Student: The target is an ArpU family phage transcriptional regulator from Sharpea.

Target sequence: MNEKQEIIRIIKQYHQAINYLHYESLCYIPATTHLIKDGPRSQGCYMSHQLEKKMRAERCIQVIEEAKNHIGEEFYFIIEQDFIKHSDKYWYLEYYSKATYYRKKKAAMQAFLAYMSLFLEFYDE

Starting minibinder sequence: MSEEEALERARRFADFLERFSNRKLELAREALEAGEDLDKVEAIARDLERFFGEIARRYSGSDEASREVQRVLRRLSRKVEEVLERAARLRRA

This is the structural model for those sequences.
């Protein structure tokens, strides 16, 4: 239970980062502000804050997607189906017996959380 | 987890650190070459230093995996320092 809730909280940050970058790419007013030549140093500070938010969102996504290379493609696939994509309740039956799935899901969750423990920014609460 | 597995994970992670950081450093170098937007260079550097600090705490032991990650972090931190030194020189010019 605590493991499942922790993964849900981490994946919420992943979706928020994706949404942030999606809106930022579509909103020309913030992008036009970034295209304006920097003037006073106070305006440069605002641009730095906006860039910092973008970089944090990009880092969040890249760290979570890199988990695939760290925990393996199969484990990441299980995390992706159960927590990221909101796949059908019985999606695993195309790939696993029920017993095999739950054993592998437990292992995948533990491996994912062990990997994510490297990044304290996901645990700031 | 076996010692061999831990070292293998650390090597894969160190490769990620290098790829991720070099991509960000390229953005910083582009800003330096333009001669503008030194605040962007400093923001990239601060982001990388924060990221490295978090990782250094997790790989703070004397085991082989920690030494591997720390070696990469020291190399990457030197690159960040060089970028910041260039930015400081341009800011004074």

Tutor: All structures and effects here come from computation, with no experimental measurement behind them.

Student: The binder's Phe51, in helix 2, rests against the target's Arg59, Val63 and Phe119. What does F51W do?

Tutor: The swap is predicted to weaken binding, so the starting design remains the parent, the design on which variants are built and judged. The variant has no reliable placement on the target. Possibly this parent has trouble accommodating the larger ring.

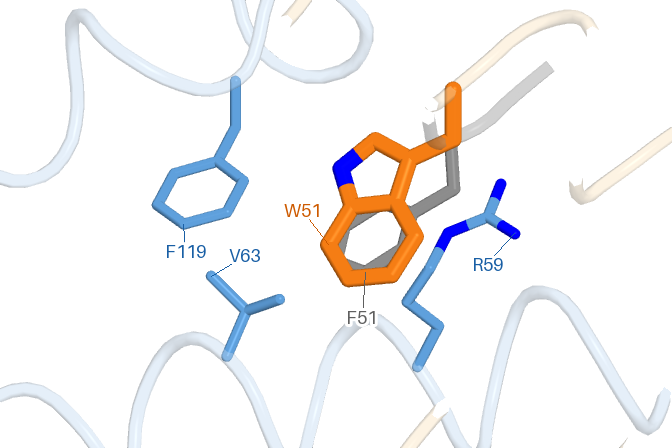
F51W beside the target's Arg59, Val63 and Phe119, with the old side chain gray, the new one orange and target residues blue. The close-ups each come from a single predicted structure, whose polar contacts are dashed; the text goes by what most predictions agree on, which may be fewer bonds.

Student: On the same helix, the binder's Glu54 touches the target's Leu120 and lies near its Glu121, another negative charge. How does E54K fare?

Tutor: Predicted binding is about the same, and the parent stays. The binder sits differently, with Lys54 forming a salt bridge to the target's Glu121, hydrogen bonding to its Ser117 backbone and touching its Leu118. These attractive contacts may only make up for what the earlier arrangement offers.

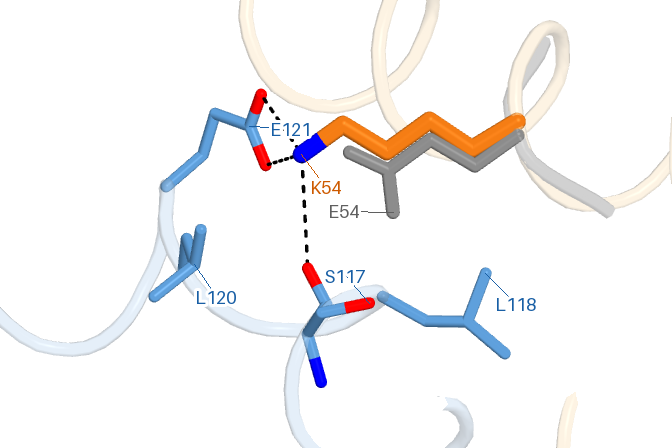
E54K with the target's Ser117, Leu118, Leu120 and Glu121, the old binder overlaid on the new pose.

Student: The binder's Arg58, at the end of helix 2, hydrogen bonds to the backbone of the target's Ser117 and lies against its Leu118 and Leu120. What about R58L?

Tutor: Weaker binding is predicted, with no dependable picture of the complex. Leucine might seem a natural partner for two other leucines, but its side chain cannot donate a hydrogen bond, which probably matters here.

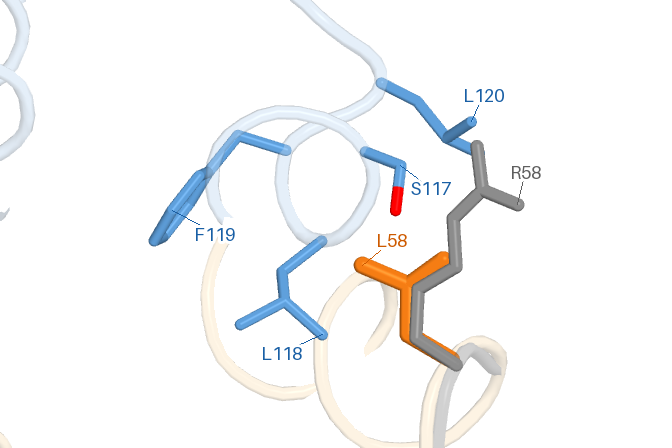
R58L overlaid on the parent's pose, with the target's Ser117, Leu118, Phe119 and Leu120.

Student: In helix 1, the binder's Arg23 just grazes the target's Gln62. What happens with R23K?

Tutor: It leaves predicted binding essentially unchanged and is not kept. Lys23 has no consistent partner, and the binder's Ile44 loses contact with the target's Met55. Trading one positive side chain for another at the rim likely costs little.

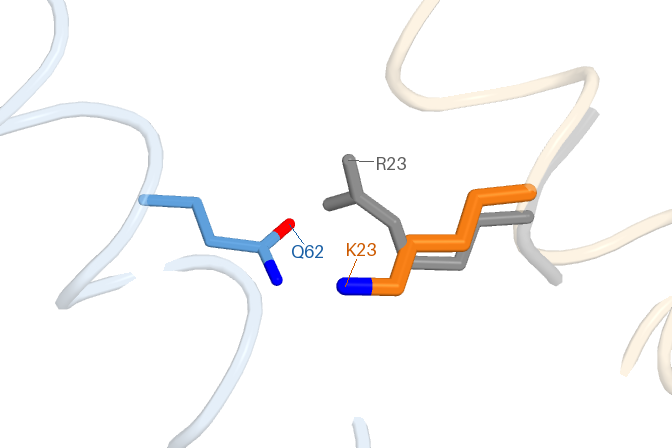
R23K near the target's Gln62.

Student: The binder's Phe20, also in helix 1, leans on the target's Arg59 and Gln62. How does F20Q compare?

Tutor: It is predicted to weaken binding, and where the variant sits is uncertain. Arginine and glutamine have carbon stems beneath their polar tips, and a flat ring probably covers those better than a flexible amide does.

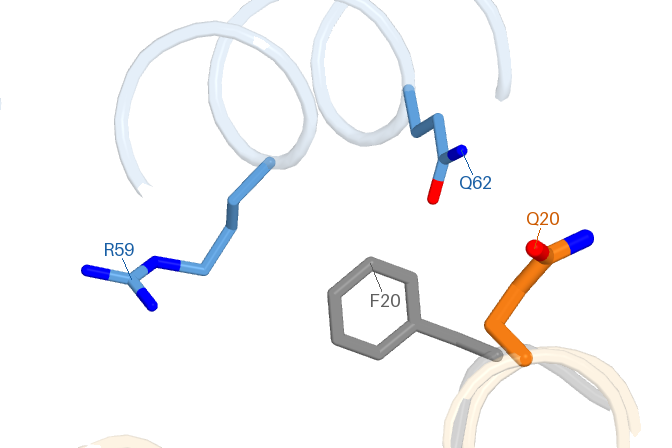
F20Q superimposed on the parent's pose, with the target's Arg59 and Gln62.

Student: Earlier in that helix, the binder's Arg12 only brushes the target's Glu66, Asn69 and His70. What does R12Q give?

Tutor: Binding is expected to weaken, and no clear bound arrangement emerges. Such light contacts hardly explain the result, though losing a positive charge near the target's Glu66 may contribute.

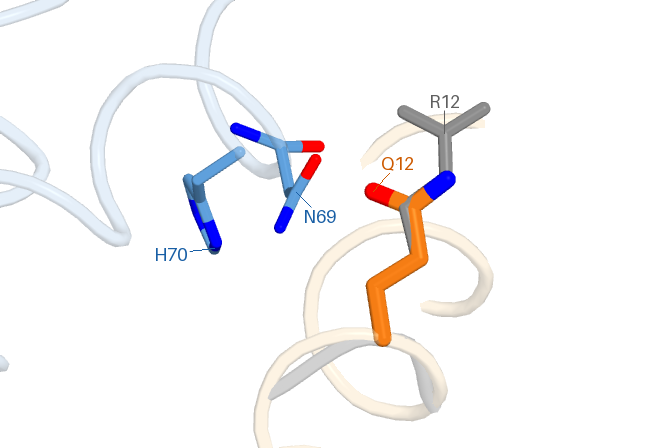
R12Q placed on the parent's pose, with the target's Asn69 and His70.

Student: Back at the binder's Phe20, over the target's Arg59 and Gln62, what about F20N?

Tutor: This swap is also predicted to weaken binding, leaving the new contacts unresolved. Amides of two different lengths both fall short, which suggests that the position needs a broad nonpolar surface.

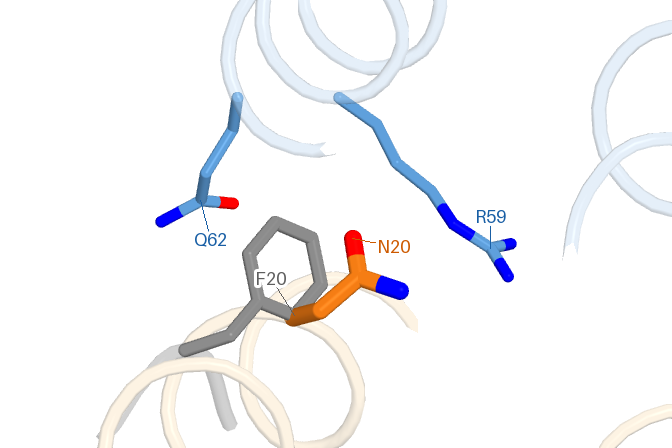
F20N beside the target's Arg59 and Gln62.

Student: The binder's Lys40, early in helix 2, lies against the target's Leu51. What is the effect of K40L?

Tutor: The prediction is weaker binding, without a trustworthy placement. A hydrophobic neighbor does not guarantee that leucine suits the spot. Lysine may work because its flexible stem touches the target while its charged tip stays in water.

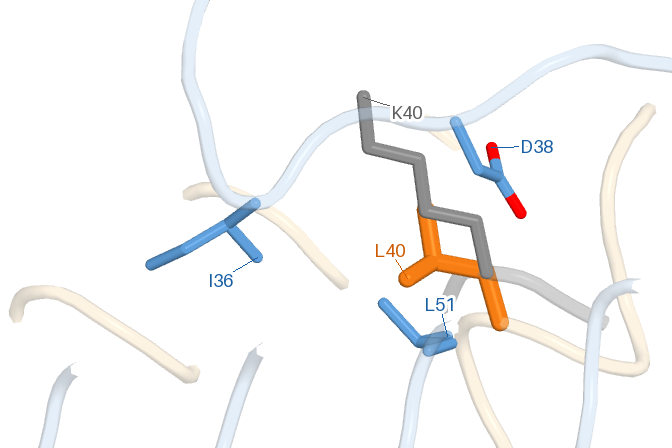
K40L with the target's Ile36, Asp38 and Leu51.

Student: Take the binder's Arg58 again, with its bond to the target's Ser117 backbone and its contacts with Leu118 and Leu120. How does R58H do?

Tutor: Histidine is predicted to weaken binding, and the variant's position is in doubt. It can form hydrogen bonds, but it is shorter and mostly uncharged, so it probably cannot reproduce arginine's reach to that backbone.

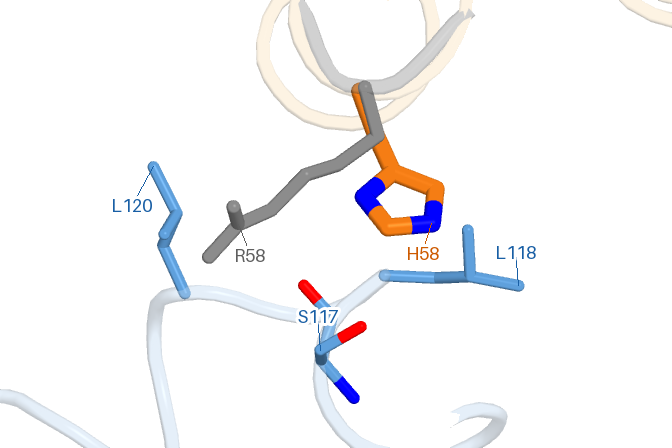
R58H overlaid on the parent's pose, with the target's Ser117, Leu118 and Leu120.

Student: The binder's Asp37, in the loop between helices 1 and 2, has no lasting contact with the target. What comes of D37Y?

Tutor: Modelled binding weakens, so the starting design is still the parent. The variant finds no convincing fit, and the contacts do not explain why. Aspartate might help shape the loop or stabilize the start of helix 2.

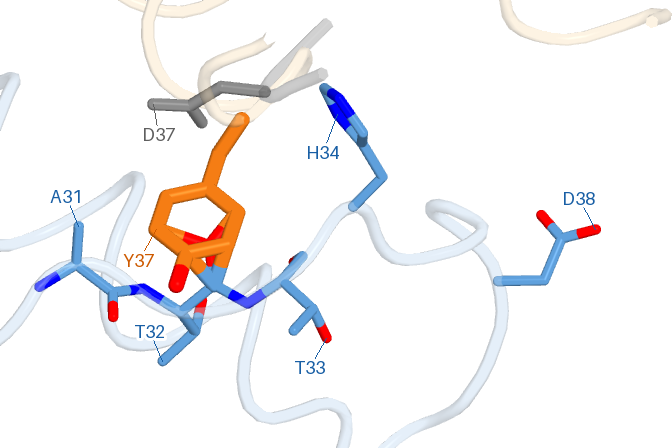
D37Y with the target's Ala31, Thr32, Thr33, His34 and Asp38.

Student: Midway along helix 2, the binder's Asp47 touches the target's Met55 and forms a salt bridge with its Arg59. What does D47F do?

Tutor: It is predicted to strengthen binding greatly, and this variant becomes the parent. Phe47 lies across the target's Met55, Arg56 and Arg59. Elsewhere, the binder's Arg12 settles against the target's His70, its Lys24 reaches the target's Met55, and its Glu54 no longer crowds the target's Glu121. Burying a ring against methionine and two arginine stems is probably worth more than the salt bridge, whose partners must shed water in order to pair.

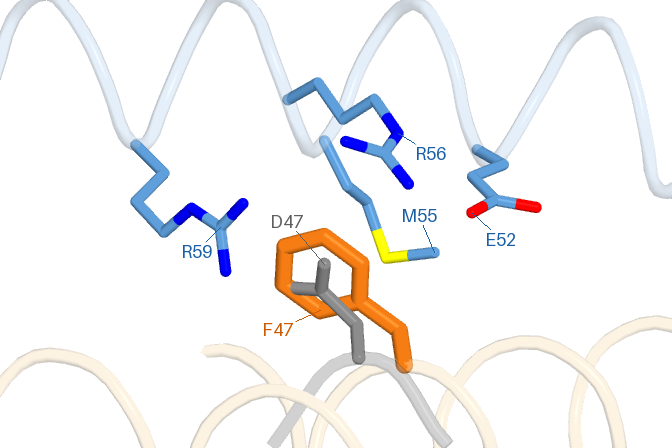
D47F among the target's Glu52, Met55, Arg56 and Arg59.

Student: In this parent, the binder's Arg58 still bonds to the target's Ser117 backbone and touches its Leu118 and Leu120. What does R58L do here?

Tutor: Predicted binding weakens sharply, and the complex cannot be modelled with confidence. Even with Phe47 in place, the binder seems to depend on arginine's reach and hydrogen bond at this end of the helix.

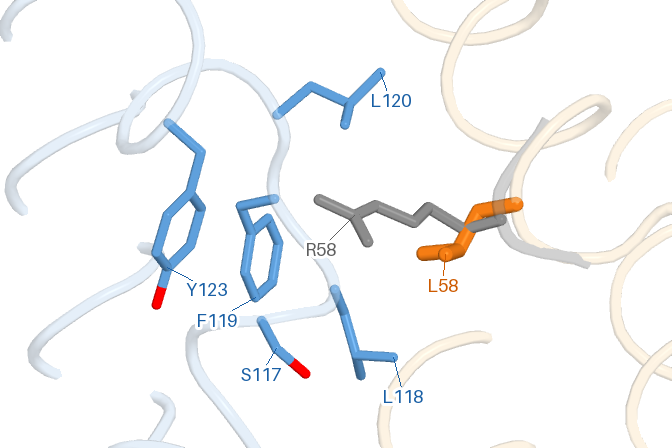
R58L superimposed on the parent's pose, with the target's Ser117, Leu118, Phe119, Leu120 and Tyr123.

Student: The binder's Glu54 still rests on the target's Leu120. How about E54S?

Tutor: There is little change in predicted binding, so Glu54 stays. Ser54 merely skims the target's Phe122. With lysine and serine each matching glutamate in their respective parents, this position probably contributes little.

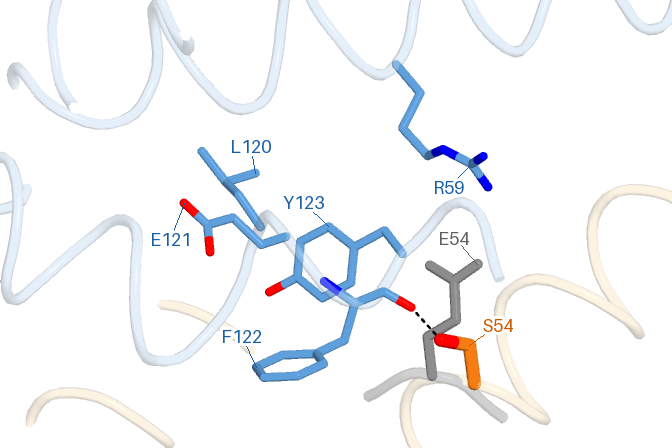
E54S with the target's Arg59, Leu120, Glu121, Phe122 and Tyr123.

Student: In helix 1, the binder's Phe13 contacts the target's Leu118 and Phe119, and its backbone hydrogen bonds to the target's His70. What follows from F13L?

Tutor: The swap is predicted to strengthen binding, and it joins D47F in the new parent. Of those contacts, Leu13 keeps only the target's Phe119, but the binder's Ile55 now meets that ring too. The smaller side chain may let the ring nestle between the two binder helices, so fit may count for more than bulk.

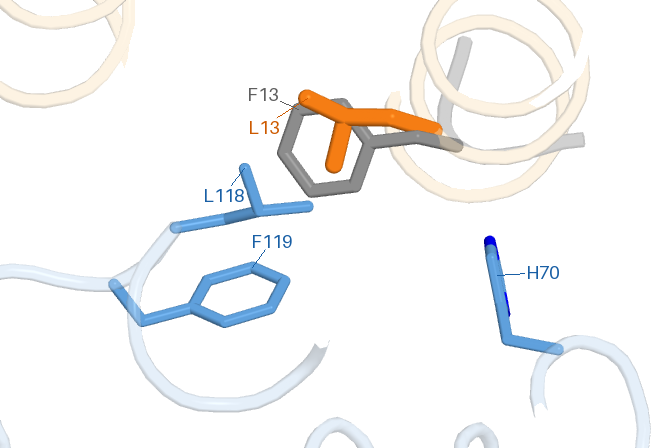
F13L beside the target's His70, Leu118 and Phe119.

Student: The binder's Phe51 now sits against the target's Arg59 and Phe119. What does F51W do in this parent?

Tutor: Binding is predicted to hold about level, and the parent keeps phenylalanine. Trp51 retains both contacts and adds a hydrogen bond to the target's Glu121, for no apparent gain. The same swap weakens predicted binding in the starting design, so the interface with Phe47 and Leu13 may be more tolerant of a large ring.

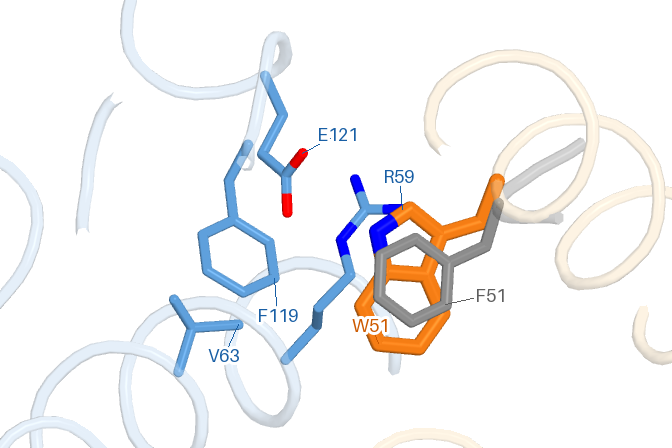
F51W with the target's Arg59, Val63, Phe119 and Glu121.

Student: Returning to the binder's Lys40, against the target's Leu51, how does K40F fare?

Tutor: It is predicted to weaken binding severely, with no credible docking arrangement. Both leucine and phenylalanine lose ground here, which points to a role for lysine's charge or flexibility, although its contact with a leucine does not establish either.

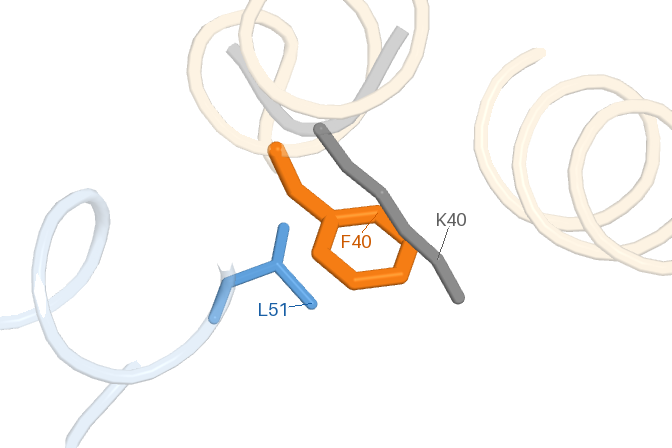
K40F next to the target's Leu51.

Student: The binder's Phe47 covers the target's Met55, Arg56 and Arg59. What happens with F47R?

Tutor: Much weaker binding is expected, and the new contacts are too uncertain to describe. The swap likely removes the ring's nonpolar cover while bringing a positive charge up to two target arginines.

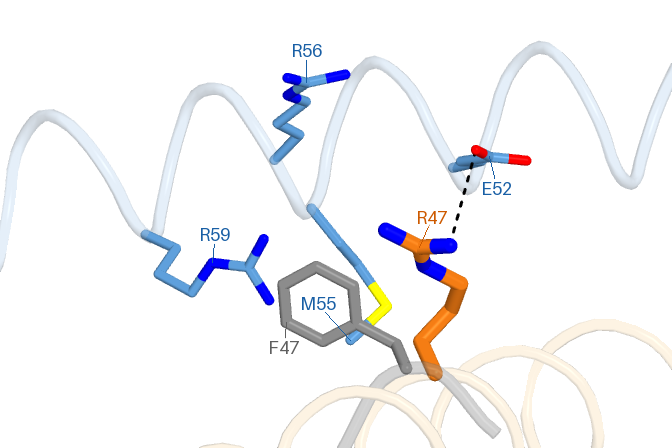
F47R among the target's Glu52, Met55, Arg56 and Arg59.

Student: In helix 1, the binder's Arg9 hydrogen bonds to the target's Ala114 backbone and Ser117, and lies along its Leu118. What about R9M?

Tutor: Computed binding hardly moves, and Arg9 is retained. Met9 makes only glancing contact with the target's His70. The lost hydrogen bonds may be worth little because water can replace them, but the contacts alone do not show why this arginine is more dispensable than the binder's Arg58.

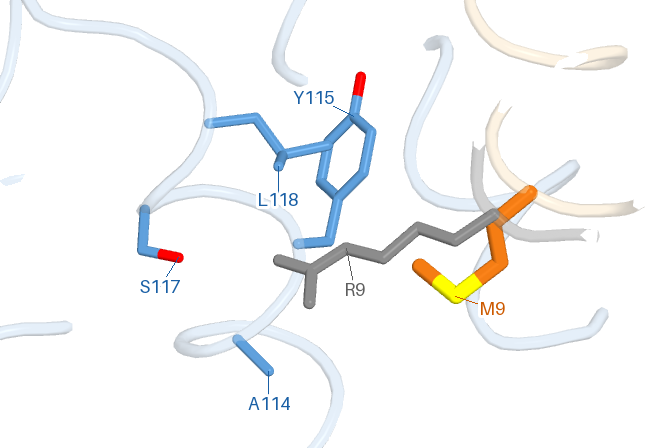
R9M with the target's Ala114, Tyr115, Ser117 and Leu118.

Student: Which design ranks highest overall?

Tutor: The one carrying D47F and F13L. It is predicted to bind far more strongly than the start, and its interface is modelled with confidence.

Its sequence is: MSEEEALERARRLADFLERFSNRKLELAREALEAGEDLDKVEAIARFLERFFGEIARRYSGSDEASREVQRVLRRLSRKVEEVLERAARLRRA

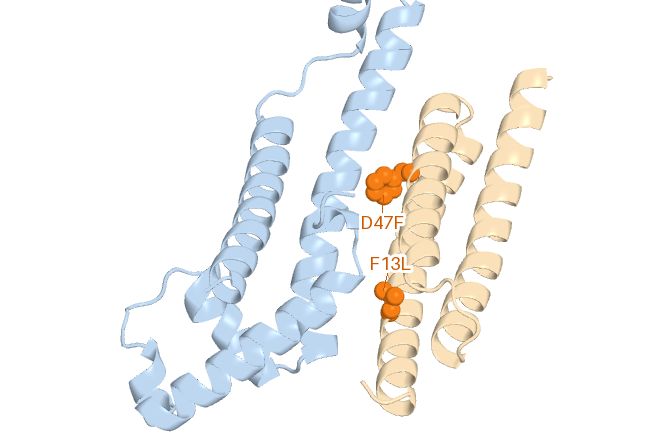
The whole final complex, with the target pale blue, the binder pale orange and the side chains changed by F13L and D47F as orange spheres.

Student: What does this target want from a binder, then?

Tutor: The predictions favor a nonpolar center, even where the target looks charged. Above all, they favor phenylalanine at binder position 47, covering the target's Met55, Arg56 and Arg59. The binder's Phe20 and Phe51 surround that same Arg59. At binder position 13, leucine is preferred to phenylalanine, and it joins the binder's Phe51 and Ile55 around the target's Phe119.

Toward the edges, they favor keeping the binder's long, positive Arg58, which reaches the target's Ser117 backbone. They also favor its Lys40, Arg12 and loop residue Asp37, for less clear reasons. The binder's Phe16 adds packing, and its Arg19, Lys24 and Arg50 pair with the target's Glu66, Glu58 and Glu52 respectively, though no variant tests them. Binder positions 9, 23 and 54 tolerate the swaps tried.

On the binder, the predictions argue against amides at 20, arginine or aspartate at 47, leucine or histidine at 58, leucine or phenylalanine at 40, glutamine at 12 and tyrosine at 37. Tryptophan at 51 is at best neutral, depending on the parent.